The target is a DinB family protein from a Chloroflexia bacterium. The site spans several helices and their adjoining loops, where aromatic and other nonpolar side chains lie among glycines and a few charged residues.

Target sequence: MATQTSTIALEDFRSGFLINWEEAFTDVTGIFLDKGTSMFETLATISAEEASRPVGGGCANIAAQVNHIWFYLDLTNRLGRGEDVGKPDWDGSWRVGKVDDDEWRRLVDQLRDAYEEVKRFASSFEGWDERFIGGAFGMLAHCAYHLGEIRACLCVIKGNRDNGA

We start from a three-helix, 79-residue minibinder: ELSKDELVFYAIMMYIMDQYEAAQSRSGSSNKELEDALWDIFKKVRKLFKELEAEGASPKEIQEELLELADELIEEALS

Computed backbone of the complex, before any changes:
Amino acid sequence: MATQTSTIALEDFRSGFLINWEEAFTDVTGIFLDKGTSMFETLATISAEEASRPVGGGCANIAAQVNHIWFYLDLTNRLGRGEDVGKPDWDGSWRVGKVDDDEWRRLVDQLRDAYEEVKRFASSFEGWDERFIGGAFGMLAHCAYHLGEIRACLCVIKGNRDNGA
Amino acid sequence: ELSKDELVFYAIMMYIMDQYEAAQSRSGSSNKELEDALWDIFKKVRKLFKELEAEGASPKEIQEELLELADELIEEALS
């Protein structure tokens, strides 16, 4: 009995992952986002006050969402570089309340640095197997999921400002 | 710039991080015992990586050995 095997070219997987990674954060090509709605394009429209605004229901505000995304990516990057990071504080990744302009700018800038490091890894790595492919899609989906939450929250914030005037 | 061996290790850390995030999501809140166990997994996998590198193991051998250890420890921690 013969075993049937299907393969894909590494270059095709890498290109597919990278174009989605770039779309989620920087360069929308229309895969799953409307033009102008990537992470950094979205965050550029958000003031520190809007990022700080409580959203109710025990839900994280925008600043906490951004910090959590950064925490996940930065921890992965530091561990991958072989750093001795100590025990991570997962609950602490959500504990962001009010941020001033400087703090907001730093949150966005550090997320950008972490995004770029993941991009460099994905561009260089050759040993993609099932677990790593699954992990890469999980990372992308996690970031895109939180982008969706940020955008939904922003939509409410902008609409309430108009209605509450 | 990461070597081929270091890129494999990075990919292993990414995989462990994904498993850790999934475990936290299933619990609905921080689980301190799970956090301690998964942190111990990071340390043990890192230690084995350094040993395999010193022995001159190939990137494929490193990948196979680290994944086997990680999967065993994750299964044990979740049992």

Every structure and binding effect here is predicted, and none is measured. Each trial makes three swaps in the parent sequence, the best binder so far.

## Trial 1

On the binder, Ala11 nestles against target Phe121, Phe125 and Phe132, Glu35 touches target Trp90, and Asp71 forms a salt bridge with target Arg131. Is Ala11→Lys/Glu35→Tyr/Asp71→Trp an upgrade?

Result: No, a large predicted downgrade, with no reliable bound structure. Pushing a long, charged lysine among phenylalanines is a likely cause, and tryptophan cannot keep the salt bridge.

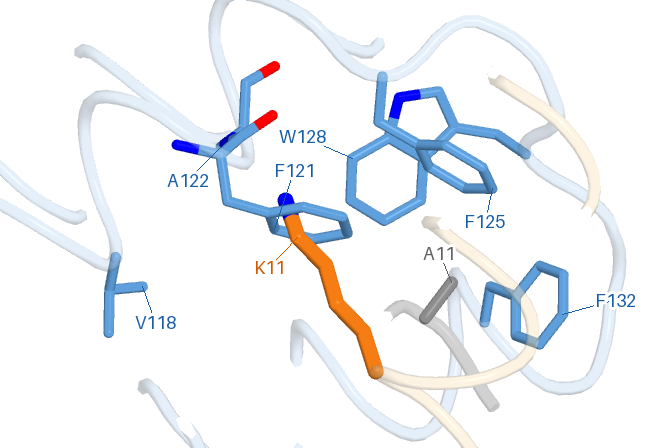
Ala11→Lys is overlaid on the parent's pose near target Phe121, Phe125 and Phe132, with the old side chain gray, the new one orange and target residues blue. These views use one predicted model apiece and draw its polar contacts as dashes; some don't hold up in repeat predictions, and the text doesn't count them.

## Trial 2

Binder Leu7 lies against target Phe121, Ser124 and Phe125, Arg46 hydrogen-bonds to the backbone of target Gly82, and Gln63 touches target Phe132. If the binder carried Leu7→Tyr/Arg46→Gln/Gln63→Met, would binding get stronger?

Result: No, it is predicted to weaken sharply, and the binder's placement becomes uncertain. Tyrosine may be too bulky for leucine's space, and glutamine too short to reach the target loop.

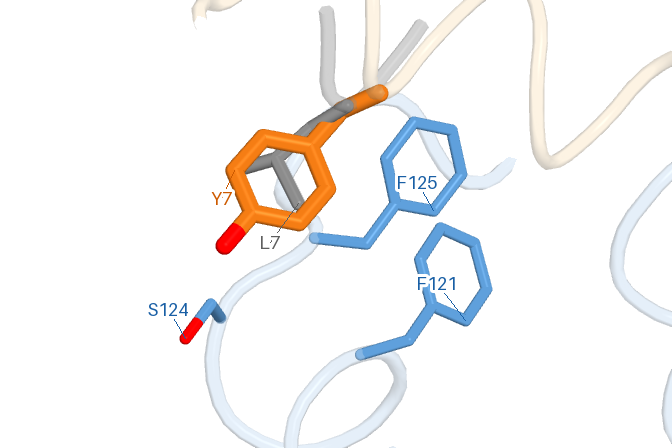
Leu7→Tyr is shown beside target Phe121, Ser124 and Phe125.

## Trial 3

Binder Tyr10 rests on target Thr76, Asn77, Gly80 and Phe121, hydrogen-bonding to the asparagine. Glu21 touches target Tyr72, and Arg46 bonds to target Gly82. With Tyr10→Phe/Glu21→Gln/Arg46→Ala, how would the binder fare?

Result: Likely far worse than the parent sequence. Phe10 loses target Thr76 and the bond to target Asn77, Ala46 makes no lasting contact, and Gln21 still touches target Tyr72. The lost hydrogen bonds plausibly explain the drop.

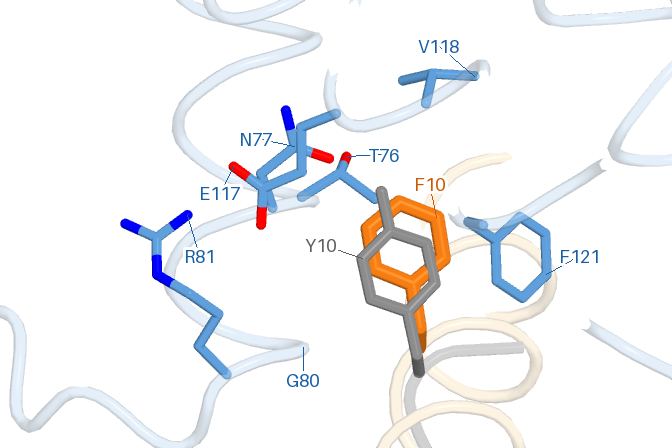
Tyr10→Phe is shown with target Thr76, Asn77, Gly80 and Phe121.

## Trial 4

Besides Tyr10's bond to target Asn77, the binder has Glu21 against target Tyr72 and Asp71 paired with target Arg131. What verdict describes the predicted effect of Tyr10→Ala/Glu21→Asp/Asp71→Glu?

Result: Decline. It is steep, and no dependable complex emerges. Both acidic swaps preserve charge, so suspicion falls on alanine, which removes the tyrosine's ring and hydroxyl together.

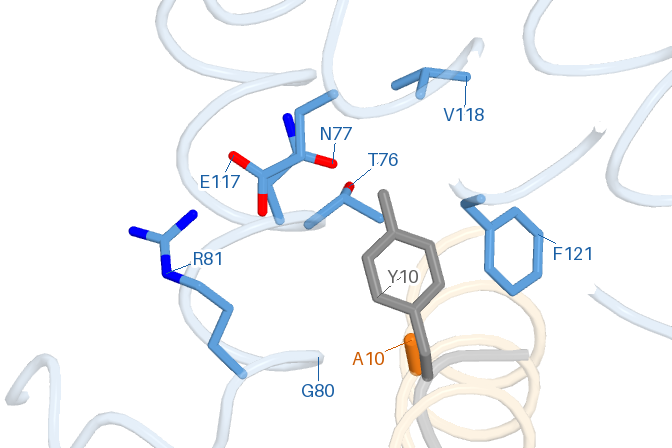
Tyr10→Ala is shown with target Thr76, Asn77, Gly80 and Phe121.

## Trial 5

Binder Ile12 touches target Phe132, Tyr15 lies against target Arg131 and Phe132, and Tyr20 hydrogen-bonds to target Trp90. Is Ile12→Phe/Tyr15→Asp/Tyr20→Met an upgrade?

Result: No, a severe predicted downgrade, leaving no trustworthy pose. Aspartate might seem a good partner for the target's arginine, but it probably cannot replace a ring's broad nonpolar contact. The other swaps may also contribute.

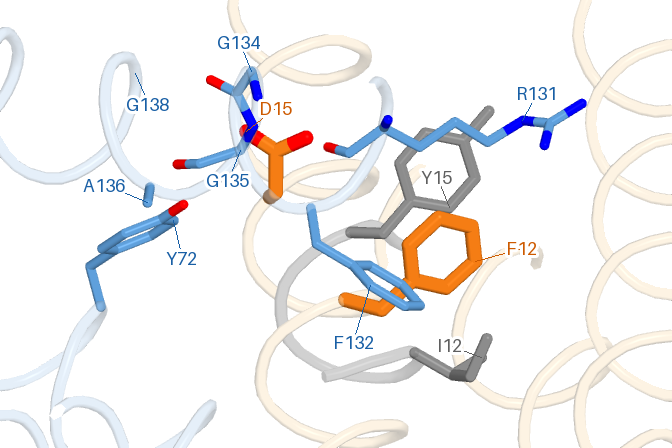
Tyr15→Asp and Ile12→Phe are overlaid on the parent's pose near target Arg131 and Phe132.

## Trial 6

Binder Met14 reaches among target Phe121, Phe132, Gly135, Ala136 and Met139. Glu21 meets target Tyr72, while Ser30, in a binder loop, grazes target Asp91. Would Met14→Gly/Glu21→His/Ser30→Asn strengthen binding?

Result: No, it is expected to weaken instead. Gly14 only brushes target Thr76, and binder Asp18 loses target Gly135. His21 keeps its tyrosine contact, while Asn30 has no steady partner. Glycine probably leaves a nonpolar hollow unfilled and may loosen the helix.

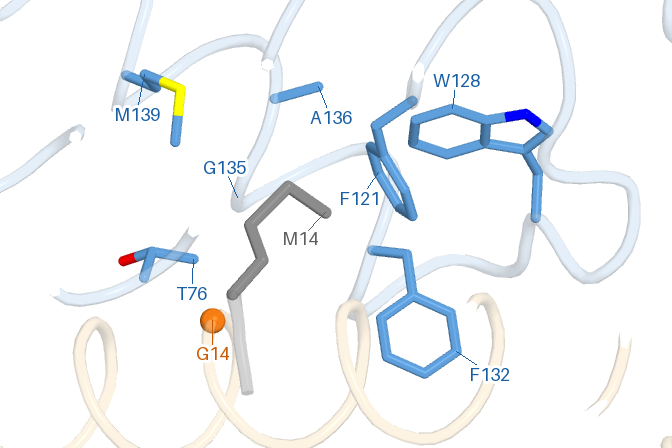
Met14→Gly is shown among target Phe121, Phe132, Gly135, Ala136 and Met139.

## Trial 7

Binder Met17 contacts target Tyr72, Leu75, Thr76, Leu79 and Trp90. Asp18 sits against target Gly135, and Glu35 against target Trp90. How would a binder carrying Met17→Tyr/Asp18→His/Glu35→Arg fare?

Result: Likely much worse than the parent sequence. His18 gains a hydrogen bond to target Tyr72, but Tyr17 loses target Thr76 and Leu79, and Arg35 finds no stable contact. A rigid ring may follow this surface less well than flexible methionine.

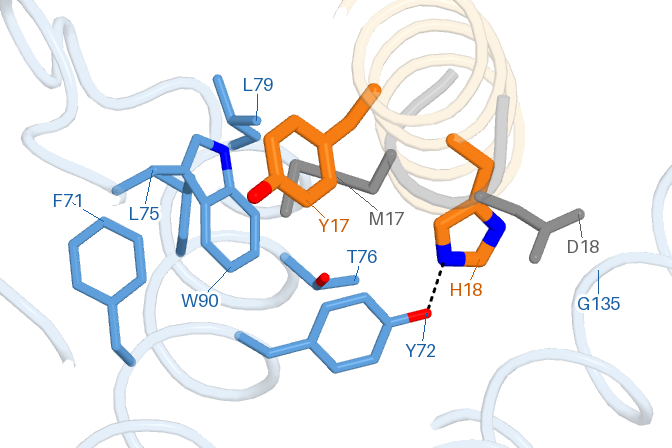
Met17→Tyr and Asp18→His are shown with target Tyr72, Leu75, Leu79, Trp90 and Gly135.

## Trial 8

On the binder's second helix, Trp39 covers target Leu79 and the target loop from Val85 to Pro88. Ile12 touches target Phe132, and Asp71 pairs with target Arg131. Is Ile12→Val/Trp39→His/Asp71→Glu neutral for binding?

Result: No, it is predicted to be beneficial, and this becomes the parent sequence. His39 touches target Gly86 and hydrogen-bonds to target Asp84, while Val12 and Glu71 preserve their predecessors' contacts. Binder Asn31 also gains a hydrogen bond to target Asp91. A smaller, polar ring may suit this charged loop, though no swap can be credited alone.

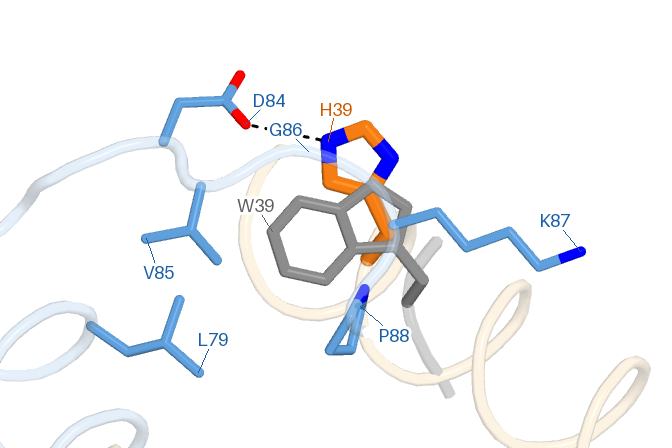
Trp39→His is shown beside target Leu79 and the loop from Asp84 to Pro88.

## Trial 9

Binder Glu21 touches target Tyr72, whereas binder Leu2, near the chain's start, and Lys44, on its second helix, have no regular target partner. Is Leu2→Met/Glu21→Gln/Lys44→Gln an upgrade?

Result: Yes, a predicted upgrade, and all three swaps join the parent sequence. Met2 grazes target Gly80, Gln21 lightly touches target Tyr72, Trp90 and His142, and binder Phe9 gains target Gly82. These small changes do not clearly explain the gain.

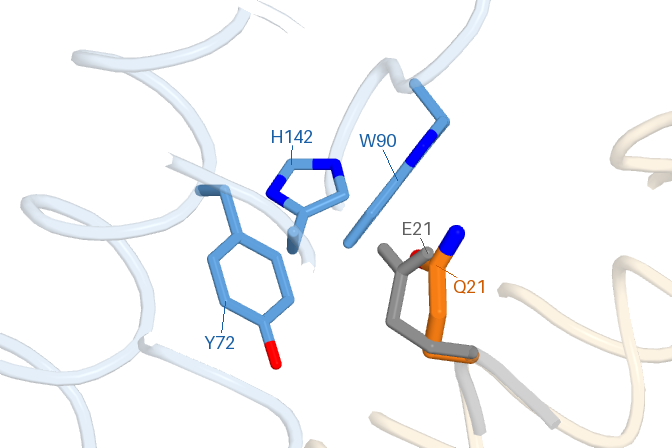
Glu21→Gln is shown with target Tyr72, Trp90 and His142.

## Trial 10

Binder Met13 lies on target Leu79 and Gly80, and Tyr15 on target Arg131 and Phe132. Gln63 touches that same phenylalanine and bonds to the backbone of target Gly127. Would Met13→Gln/Tyr15→Asp/Gln63→Asn make binding stronger?

Result: No, predicted binding weakens greatly, and the binder cannot be placed reliably. Polar replacements at binder positions 13 and 15 probably sacrifice nonpolar packing. Asp15 also accompanies the drop in trial 5, which is suggestive without isolating it.

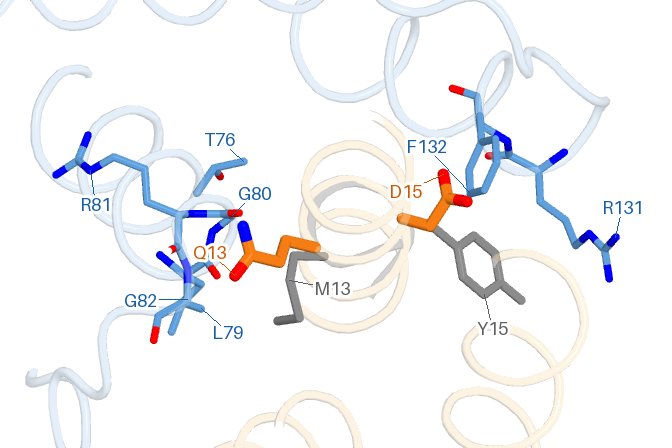
Tyr15→Asp and Met13→Gln are overlaid on the parent's pose near target Leu79, Gly80, Arg131 and Phe132.

## Trial 11

Binder Phe9 covers target Gly80 and Gly82, Tyr10 bonds to target Asn77, and Arg46 bonds to target Gly82. Were the binder to carry Phe9→Ala/Tyr10→Arg/Arg46→Ala, how would it fare?

Result: Likely worse than the parent sequence. Arg10 hydrogen-bonds to target Thr76 and Asn77, but neither alanine reaches target Gly82, and binder Met13 loses target Gly80. The new bonding apparently cannot offset a looser hold on these glycines.

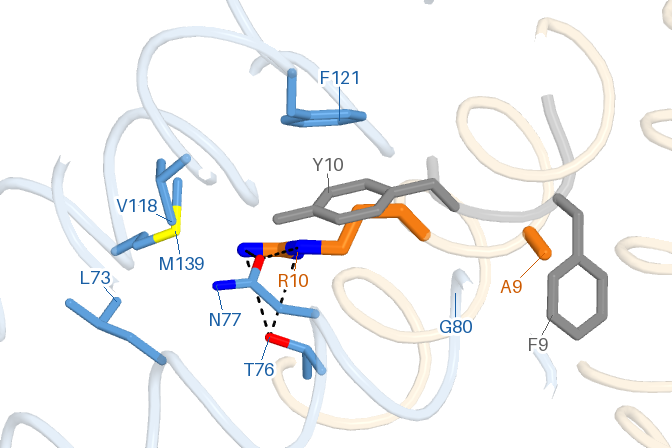
Tyr10→Arg and Phe9→Ala are shown with target Thr76, Asn77, Gly80 and Phe121.

## Trial 12

Binder Tyr15 leans on target Arg131 and Phe132. On the binder's third helix, Gln63 bonds to target Gly127 and Glu71 pairs with target Arg131. What is predicted for Tyr15→Phe/Gln63→Ile/Glu71→Ser?

Result: Decline, and a large one. Phe15 keeps both neighbours and Ile63 still touches target Phe132, but the backbone bond and salt bridge disappear. Nonpolar contact alone seems insufficient here.

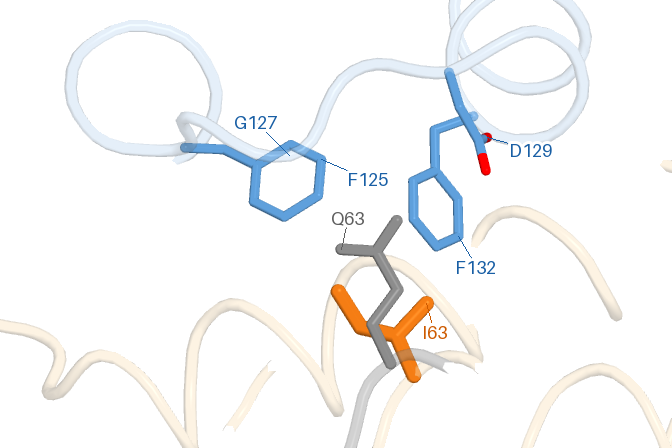
Gln63→Ile is shown with target Phe125, Gly127, Asp129 and Phe132.

## Trial 13

Binder Leu7 and Ala11 both press against target Phe121 and Phe125, while Val8 just skims the latter. Is Leu7→Arg/Val8→Phe/Ala11→Ser a neutral change?

Result: No, it is predicted to be highly detrimental, with no convincing bound arrangement. Burying a charge and a hydroxyl against phenylalanines probably strips them of water without supplying enough polar partners in return.

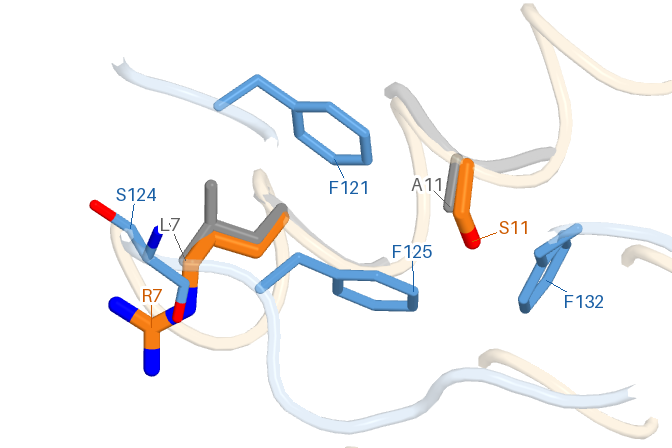
Leu7→Arg and Ala11→Ser are overlaid on the parent's pose near target Phe121, Ser124, Phe125 and Phe132.

## Trial 14

Binder Phe9 rests on target Gly80 and Gly82, while binder Arg46 and Gln63 bond to the target backbone at Gly82 and Gly127, respectively. Is Phe9→Gln/Arg46→Lys/Gln63→Gly an upgrade?

Result: No, a predicted downgrade. Gln9 bonds to the backbone of target Gly80, and Lys46 preserves arginine's bond. However, Gly63 loses its contacts and binder Tyr15 leaves target Phe132, so reduced packing around that ring may be responsible.

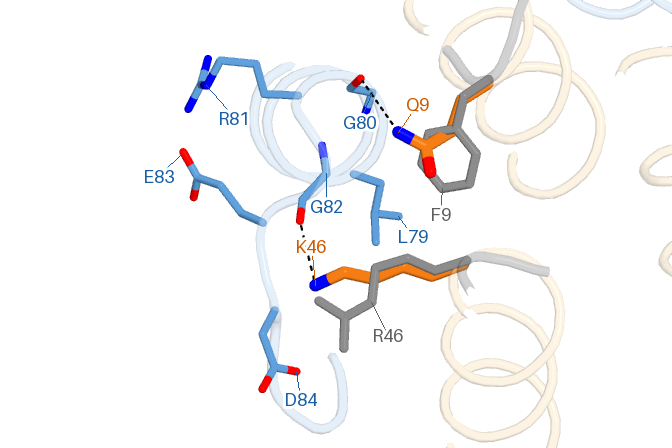
Phe9→Gln and Arg46→Lys are shown along the target from Leu79 to Asp84.

## Trial 15

Binder Glu35 touches target Lys87 and Pro88 and bonds to the backbone of target Trp90, though it sits near the like-charged target Asp89. Phe42 covers target Leu79 and Gly82 through Asp84, and Glu71 pairs with target Arg131. Would Glu35→Arg/Phe42→Gln/Glu71→Gln strengthen binding?

Result: No, it is predicted to weaken substantially. Gln42 keeps target Leu79 and bonds to the backbone of target Val85 and Gly86, but Arg35 and Gln71 make only glancing contact. Losing the salt bridge, Glu35's bond and the ring's coverage probably outweighs those gains.

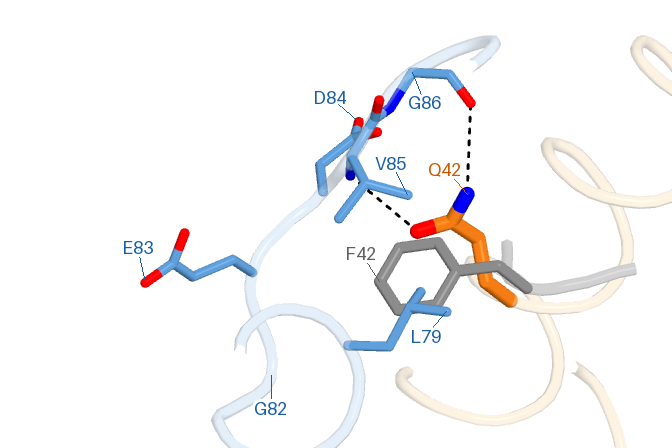
Phe42→Gln is shown with target Leu79 and the loop from Gly82 to Gly86.

## What does this target want?

The best design comes from trial 9: EMSKDELVFYAVMMYIMDQYQAAQSRSGSSNKELEDALHDIFKQVRKLFKELEAEGASPKEIQEELLELAEELIEEALS

It carries Leu2→Met/Ile12→Val/Glu21→Gln/Trp39→His/Lys44→Gln/Asp71→Glu and is predicted to be far better than the start, with a confidently modelled interface.

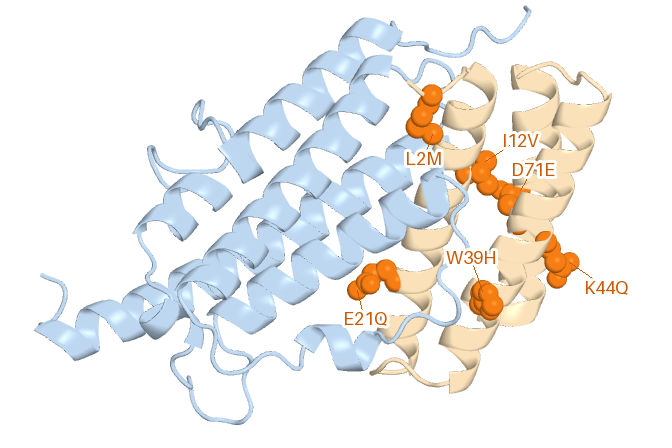
The final complex shows the target in pale blue and the binder in pale orange, with changed side chains as orange spheres.

Because swaps always come in groups, lessons about single positions are inferences. On the binder's first helix, the predictions favor a nonpolar face: medium-sized Leu7 and small Ala11 against the target's phenylalanines, with flexible methionines at 13, 14 and 17. Aromatic rings at binder positions 9, 10 and 15 flank it, and Tyr10 adds a hydrogen bond to target Asn77.

Around that core, they favor binder Phe42 against the target loop and well-placed polar partners: His39 for target Asp84, Glu35, Arg46 and Gln63 for the target backbone, and an acid at 71 for target Arg131.

They disfavor charge or extra bulk at binder positions 7 and 11, tiny residues at 10 and 14, aspartate at 15 and arginine at 35. Gaining a hydrogen bond is not enough by itself, since several variants gain one while shedding other contacts and are predicted to bind worse.